Variants of a minibinder against a PglD N-terminal domain-containing protein

The target is a PglD N-terminal domain-containing protein, possibly a single domain of it: MKILITGGNSAKALKLLKAFPNHFVLLGDYGDVPSVLTEKYGFASFGTLNKESIAHIFLNFCITESIDCIIPLKEFELEPLAKSAVLFDEYNIQVLLPDAAVIADFIDQDNQAFANFAIFIDGTCIYSTAEIPGKPTHQPLNGIYGYNENSNELKLFTI

The starting minibinder is: MDRYVRAARDFKQRAGEPEEQLDLFIANPVFREASKKVPFESEEDLREYMRAFLDVLLDELAAQ

Co-folded model of the target and the binder:
């Protein structure tokens, strides 16, 4: 599986690489990116940011690069991609976000600093940095979520 | 073996404090050239990015 993680010019995106040891990860960002390519990961540029065409730009990029799963980390990417997830699925591209109908429940309004994160694919936790609080109420859960040990909240992991 | 993993191997063999090792890693010509186009907002952002990258490379090395 080939995975695209946005916000690729960030420490947070790099920390996610260990969660996908059996897949190639493309770290994407707008503008210039590092010239690094390994057996397990690389970097790519989306070009200039156009907030009016997020879903169109990413669909074309994912098709061109043969991406199987896109994981958006930039807050402005979340709504356009969640609303377009059915279109991406028609091209066999998973948008790893909760359904557009419930995504607002997972937006961190307080800009919290989370000590931990967990990754869910189709309801399965494939990676976590610590024990996950409670059981998710939405099934199947999809996305990367930040949390703290003393909280029962999962919030989308963003940059 | 990737040249970045080889560079991390050379740094891992050195004795020293973690922040001193990070300083040597940031100064590595391969990384400076690769990252100079990336617009980091601060020196702190650059250090956090490079710390995360060094951790990635050391994890790859340990997995071998």
């Amino acid at each position: 599986m080939k995975i695209l993680i946005t916000g690729g010019n960030s420490a947070k995106a790099l920390k996610l690489l260990k969660a996908f040891p059996n897949h190639f990860v493309l770290l994407g960002d707008y503008g210039d990116v590092p010239s690094v390519l390994t057996e397990k990961y690389g970097f790519a540029s989306f070009g200039t940011l156009n907030k009016e065409s997020i879903a169109h730009i990413f669909l074309n990029f994912c098709i061109t690069e043969s991406i199987d799963c896109i994981i958006p980390l930039k807050e402005f990417e979340l709504e356009p991609l969640a609303k377009s997830a059915v279109l991406f699925d028609e091209y066999n591209i998973q948008v790893l976000l909760p359904d557009a109908a419930v995504i607002a429940d997972f937006i961190d309004q307080d800009n919290q600093a989370f000590a931990n994160f967990a990754i869910f694919i189709d309801g399965t936790c494939i990676y976590s940095t610590a024990e996950i609080p409670g059981k998710p109420t939405h099934q199947p859960l999809n996305g990367i979520y930040g949390y703290n040990e003393n909280s029962n909240e999962l919030k989308l992991f963003t940059i | 073996m990737d040249r970045y993993v080889r560079a991390a191997r050379d740094f891992k063999q050195r004795a020293g404090e973690p922040e001193e090792q990070l300083d040597l890693f940031i100064a590595n010509p391969v990384f400076r050239e690769a990252s100079k186009k990336v617009p980091f907002e601060s020196e702190e952002d650059l250090r956090e990015y490079m710390r995360a990258f060094l951790d990635v490379l050391l994890d790859e090395l340990a997995a071998q």

All structures and binding outcomes described here are computed predictions, not measurements.

The first variant combines Phe53Leu and Glu60Val in the binder's fourth helix. Phe53 rests against target Leu14, Val36 and Tyr41, while Glu60 only grazes target Thr38, Lys40 and Tyr41. The predicted effect is a looser hold on the target. Neither new side chain can be placed reliably, so contacts offer no explanation, and the pair does not separate the two effects. The starting sequence remains the working design, the one on which the next variant is built.

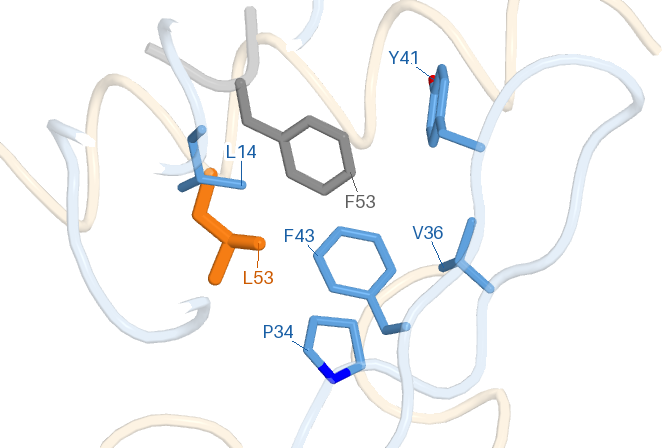
Phe53Leu, with the old side chain in gray, the new one in orange, and target Leu14, Pro34, Val36, Tyr41 and Phe43 in blue. These views use one predicted model apiece and draw its polar contacts as dashes; the discussion ignores those that don't recur across predictions.

Lys37Arg changes a binder loop residue that lies against target Asp32. Compared with the working design, predicted binding is about equivalent. Arginine meets the same aspartate, and one long, positive side chain presumably serves as well as another beside that acid. Lys37 stays.

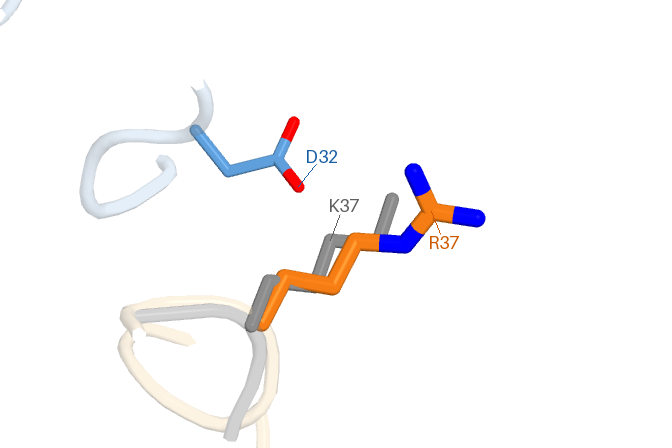
Lys37Arg beside target Asp32.

Leu46Lys alters a position in the fourth helix that has no consistent contact with the target. With this mutation, binding is expected to improve. The lysine makes no lasting contact either, so the interface does not explain the gain, though a charged side chain may suit the binder's own surface better here. Leu46Lys enters the working design.

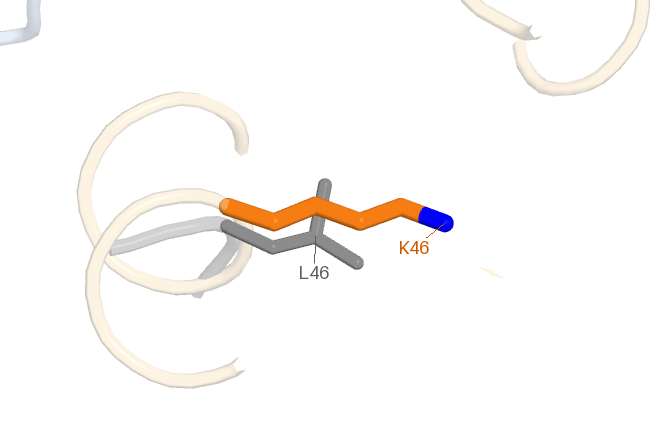
Leu46Lys, with no target residue near enough to be drawn.

Met1Arg and Ala34Val come together. Met1, at the binder's N terminus, has no regular partner on the target, while Ala34, in a loop, forms a backbone-to-backbone hydrogen bond with target Ser35. The variant is predicted to keep roughly the affinity of the working design. Arg1 brushes target Leu37, and Val34 leans on target Pro34. Binder Lys37 shifts from target Asp32 to Val33 and a hydrogen bond with Ser35, while binder Val38 and Phe53 lose target Val33 and Phe43, respectively. Gains and losses may cancel, and neither mutation is kept.

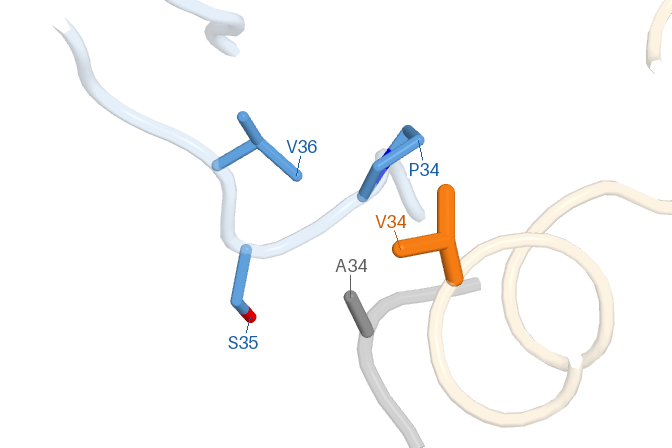
Ala34Val with target Pro34, Ser35 and Val36.

Phe53Asp puts an acid in place of the ring that, in the working design, touches target Leu14, Val36, Tyr41 and Phe43. In silico, this should lower affinity. Asp53 hydrogen-bonds to Tyr41 but gives up the ring's packing. Nearby contacts shift too: binder Val5 and Glu60 reach target Thr38, for instance, while binder Val56 loses target Leu14. A small, charged group is probably a poor match for this hydrophobic patch, and Phe53 stays.

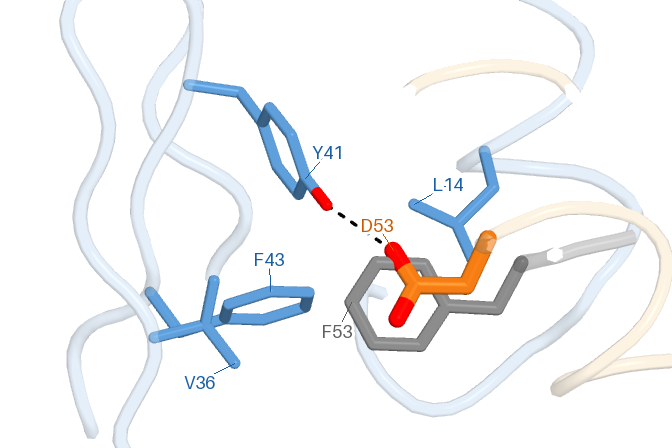
Phe53Asp among target Leu14, Val36, Tyr41 and Phe43.

Ala52Leu enlarges a residue of the fourth helix whose methyl group sits against Ala11 and Leu14 of a target helix. On this prediction, binding would be much weaker. Leucine keeps both partners and reaches target Lys15, and binder Tyr49 gains a hydrogen bond to the backbone of target Gly8. More contact need not mean a better fit: the two helices probably approach too closely to take the extra bulk comfortably. Ala52 is retained.

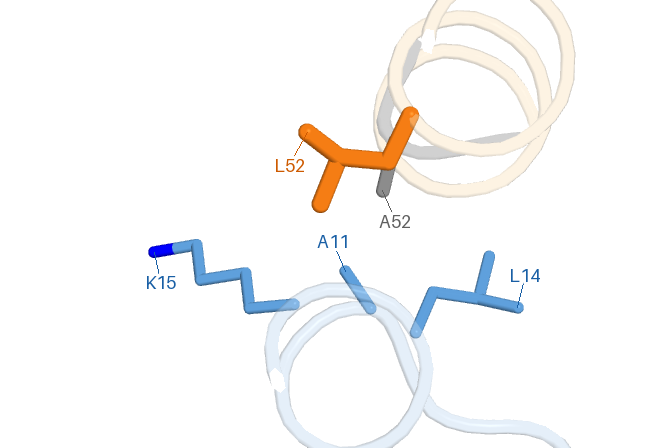
Ala52Leu facing target Ala11, Leu14 and Lys15.

The next variant pairs Met1Phe, at the unengaged N terminus, with Phe53Met, at the ring that meets target Leu14, Val36, Tyr41 and Phe43. The modelled result is a looser grip. Phe1 settles against target Thr38, while Met53 keeps Leu14 and Phe43 but not Val36 or Tyr41. A flexible chain may cover the patch less well than a flat ring, although either mutation could be responsible. Both are left behind.

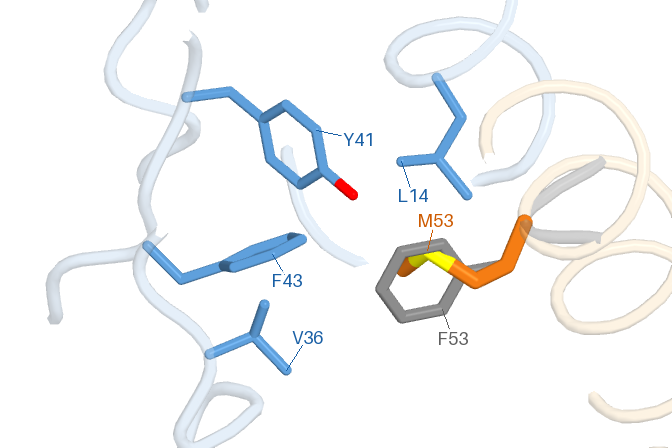
Phe53Met with target Leu14, Val36, Tyr41 and Phe43.

Phe53Leu now appears alone, again replacing the ring that lies among target Leu14, Val36, Tyr41 and Phe43. Against the working design, computed binding is weaker. Of those partners leucine keeps only Leu14. Binder Glu60 also loses target Tyr41, while binder Asp2 picks up target Thr38. Hydrophobicity alone seems insufficient, and taken with the aspartate and methionine variants, this suggests that the breadth of the ring matters. The working design is unchanged.

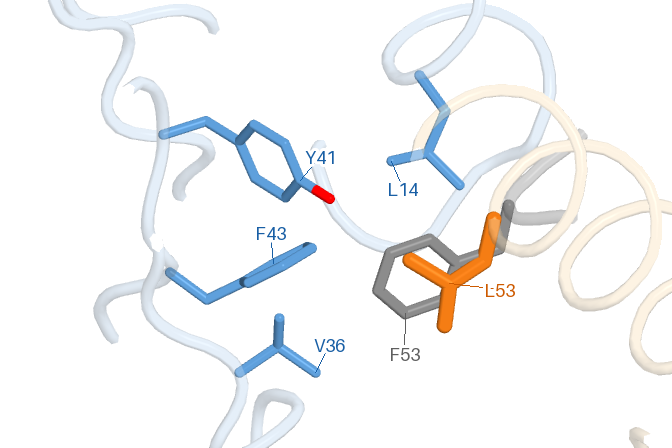
Phe53Leu alongside target Leu14, Val36, Tyr41 and Phe43.

Met1Tyr places an aromatic side chain at the N terminus, where methionine has no persistent target contact. If it were made, binding would be expected to suffer badly. Tyr1 lies against target Thr38, and the backbone hydrogen bond between binder Ala34 and target Ser35 disappears. A ring lodged at Thr38 may pull the binder out of position, which would also fit the poorer variant containing Phe1 and the neutral one containing Arg1. Met1 stays.

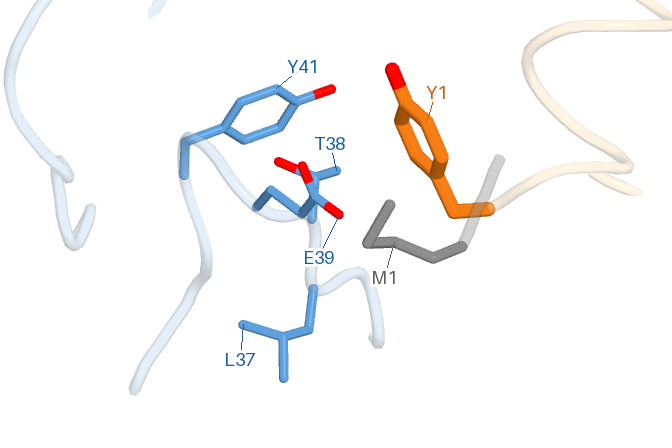
Met1Tyr near target Leu37, Thr38, Glu39 and Tyr41.

Lys37Asn shortens and neutralizes the loop residue next to target Asp32. This variant is predicted to retain about the same affinity. Asparagine still touches Asp32, and binder Glu60 gains a hydrogen bond to target Tyr41. Since lysine, arginine and asparagine perform alike, a positive charge here probably contributes little, despite the neighboring acid. The mutation is not carried forward.

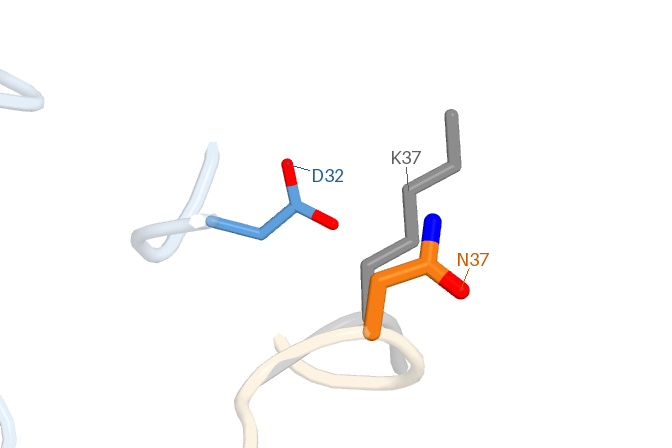
Lys37Asn next to target Asp32.

Leu57Ile moves the branch point of a side chain in the fourth helix that only skims target Tyr41. In silico, it should leave affinity essentially unaltered. Isoleucine makes the same glancing contact, and binder Tyr4 loses a hydrogen bond to the backbone of target Ser35 at no evident cost. The position seems peripheral enough to accept a conservative swap. Leu57 remains.

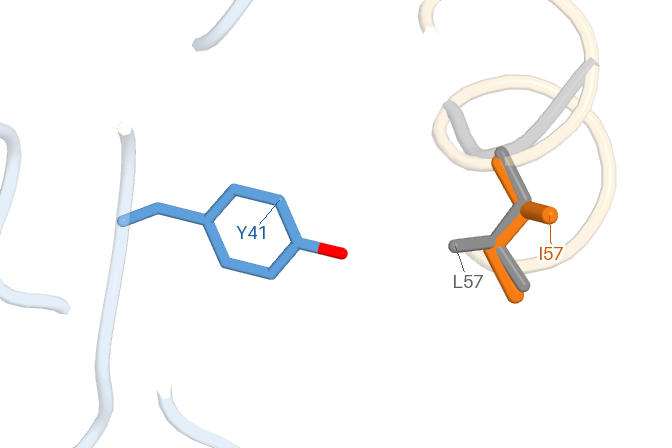
Leu57Ile near target Tyr41.

Glu48Tyr and Val56Leu both fall in the fourth helix. Glu48 lightly touches target Ala11, whereas Val56 nestles among target Leu14, Leu17 and Tyr41. On this prediction, the pair would weaken binding. Tyr48 contacts Ala11 and hydrogen-bonds to target Lys15, while Leu56 keeps Leu17 and Tyr41 but loses Leu14. Target Tyr41 also parts from binder Phe53 and gains a hydrogen bond with binder Glu60. The longer leucine may disturb the hydrophobic cluster, but its effect is not isolated. Neither mutation is adopted.

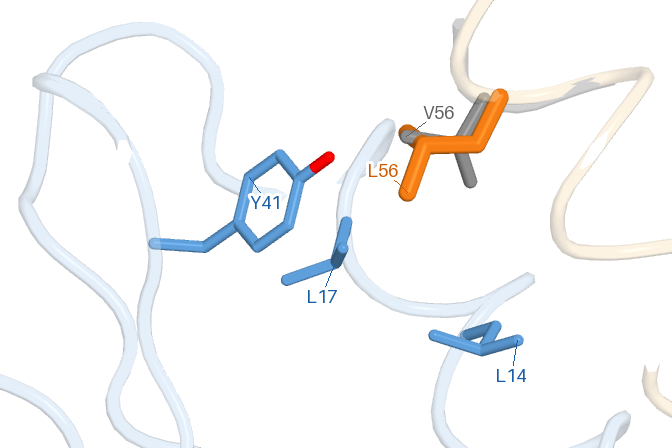
Val56Leu among target Leu14, Leu17 and Tyr41.

Glu60Trp introduces a large ring near the end of the fourth helix, where the working design's glutamate lies against target Tyr41. The computed effect is a looser hold. Tryptophan leaves Tyr41 for target Glu39 and Lys40, charged residues that probably offer it a less useful surface. Glu60 is kept.

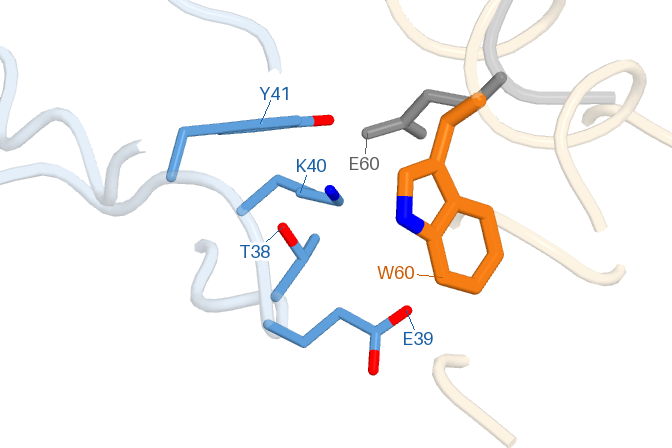
Glu60Trp with target Thr38, Glu39, Lys40 and Tyr41.

Ala52Phe returns to the methyl group facing target Ala11 and Leu14. Relative to the working design, predicted binding is far weaker. Like leucine, the ring adds target Lys15, and binder Tyr49 again bonds to the backbone of target Gly8. This time binder Phe53 and Val56 both lose target Leu14. The two substitutions point to the same likely cause, too little room between the helices, and alanine stays.

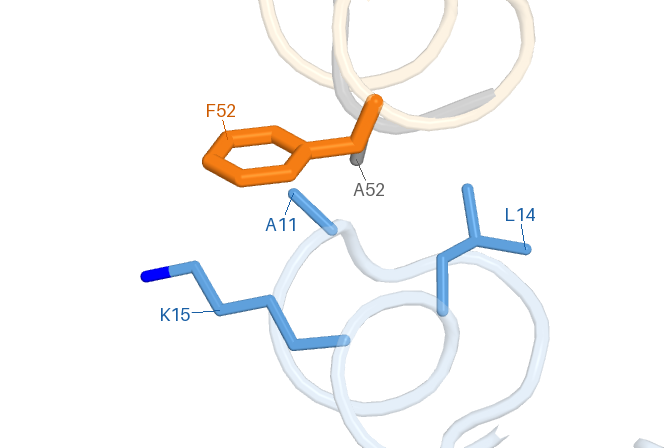
Ala52Phe opposite target Ala11, Leu14 and Lys15.

Phe11Ala removes a ring from the binder's first helix, at a position with no sustained target contact. If this mutation were made, binding would be expected to improve. The new alanine does not engage the target either, and binder Glu60 loses its contact with target Tyr41, so the contacts leave the gain unexplained. A change in how the binder's helices settle together is one possibility. Phe11Ala joins Leu46Lys in the working design.

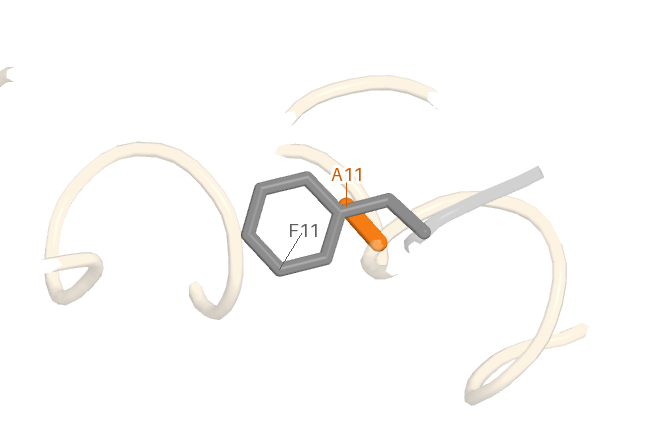
Phe11Ala on the binder, with no target residue close enough to show.

Glu48Trp replaces the glutamate that just reaches target Ala11. The variant is predicted to keep about the affinity of the working design. Tryptophan also only grazes that alanine, while binder Tyr4 gains target Thr38 and binder Tyr49 bonds to the backbone of target Gly8. Position 48 probably lies at the rim, where bulk is tolerated but buries little. Glu48 remains.

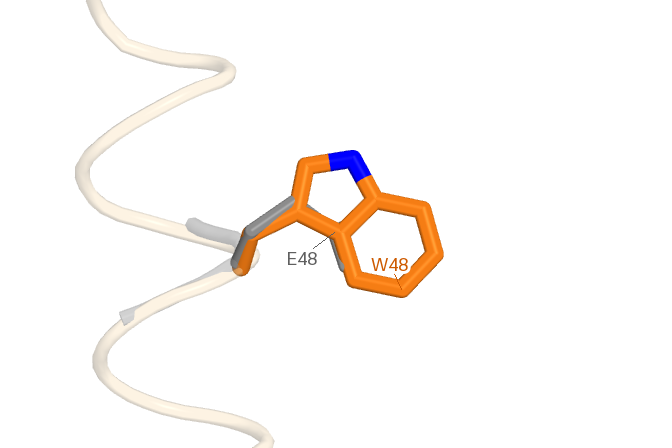
Glu48Trp, with no target residue within drawing distance.

Asp2Asn and Ser35Phe change two binder loop positions. Asp2 is in marginal contact with target Thr38, and the binder's Ser35 has no stable partner on the target. In silico, the pair should raise affinity. Asn2 still just brushes Thr38, while Phe35 lies against target Pro34. Binder Tyr49 gains a hydrogen bond to the backbone of target Gly8 and binder Glu60 one to target Tyr41, although binder Phe53 loses target Leu14 and Phe43. Aromatic rings often stack well on proline, which makes Phe35 a plausible contributor, but neither mutation is tested alone. Both are carried forward.

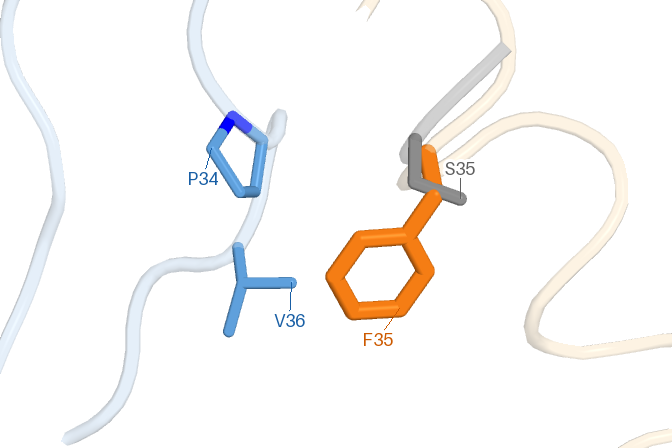
Binder mutation Ser35Phe with target Pro34 and Val36.

The best design of the series carries Asp2Asn, Phe11Ala, Ser35Phe and Leu46Lys, and is predicted to bind far better than the start, with a confidently modelled interface: MNRYVRAARDAKQRAGEPEEQLDLFIANPVFREAFKKVPFESEEDKREYMRAFLDVLLDELAAQ

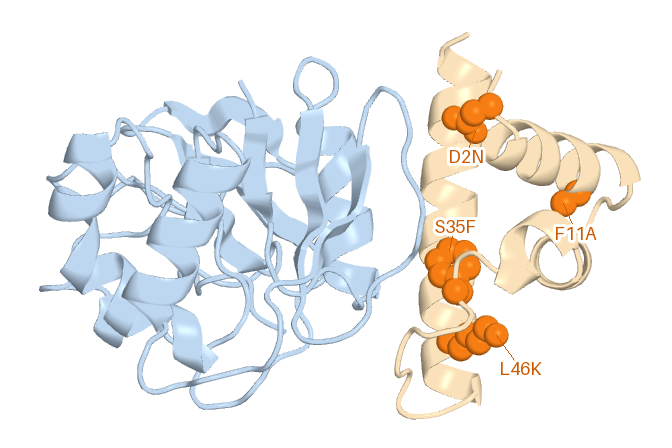
The final complex, with the target in pale blue, the binder in pale orange, and side chains that differ from the start as orange spheres.

For this target, the predictions favor a largely hydrophobic helix face with carefully matched side-chain sizes. Binder Tyr49, never varied here, covers target Asn9, Ser10, Leu14 and Pro34 and bonds to the backbone of Gly8. Position 52 does best with a small alanine against target Ala11 and Leu14. Position 53 favors phenylalanine, even though its ring keeps only target Tyr41 in the final model. Val56 fits among target Leu14, Leu17 and Tyr41, and Glu60 offers that tyrosine a hydrogen bond.

The target loop from Asp32 to Val36 is the other main surface. It takes a backbone hydrogen bond from binder Ala34 and nonpolar contacts from binder Tyr4, Val38 and Phe35, the last favored together with Asn2. Binder positions 37, 48 and 57 tolerate the single substitutions tried. Positions without steady target contact also deserve attention, since binder Lys46 and Ala11 each improve predicted binding. The predictions argue against bulk at 52, smaller or charged replacements for the ring at 53, tryptophan at 60 and tyrosine at the N terminus, even where these add new contacts.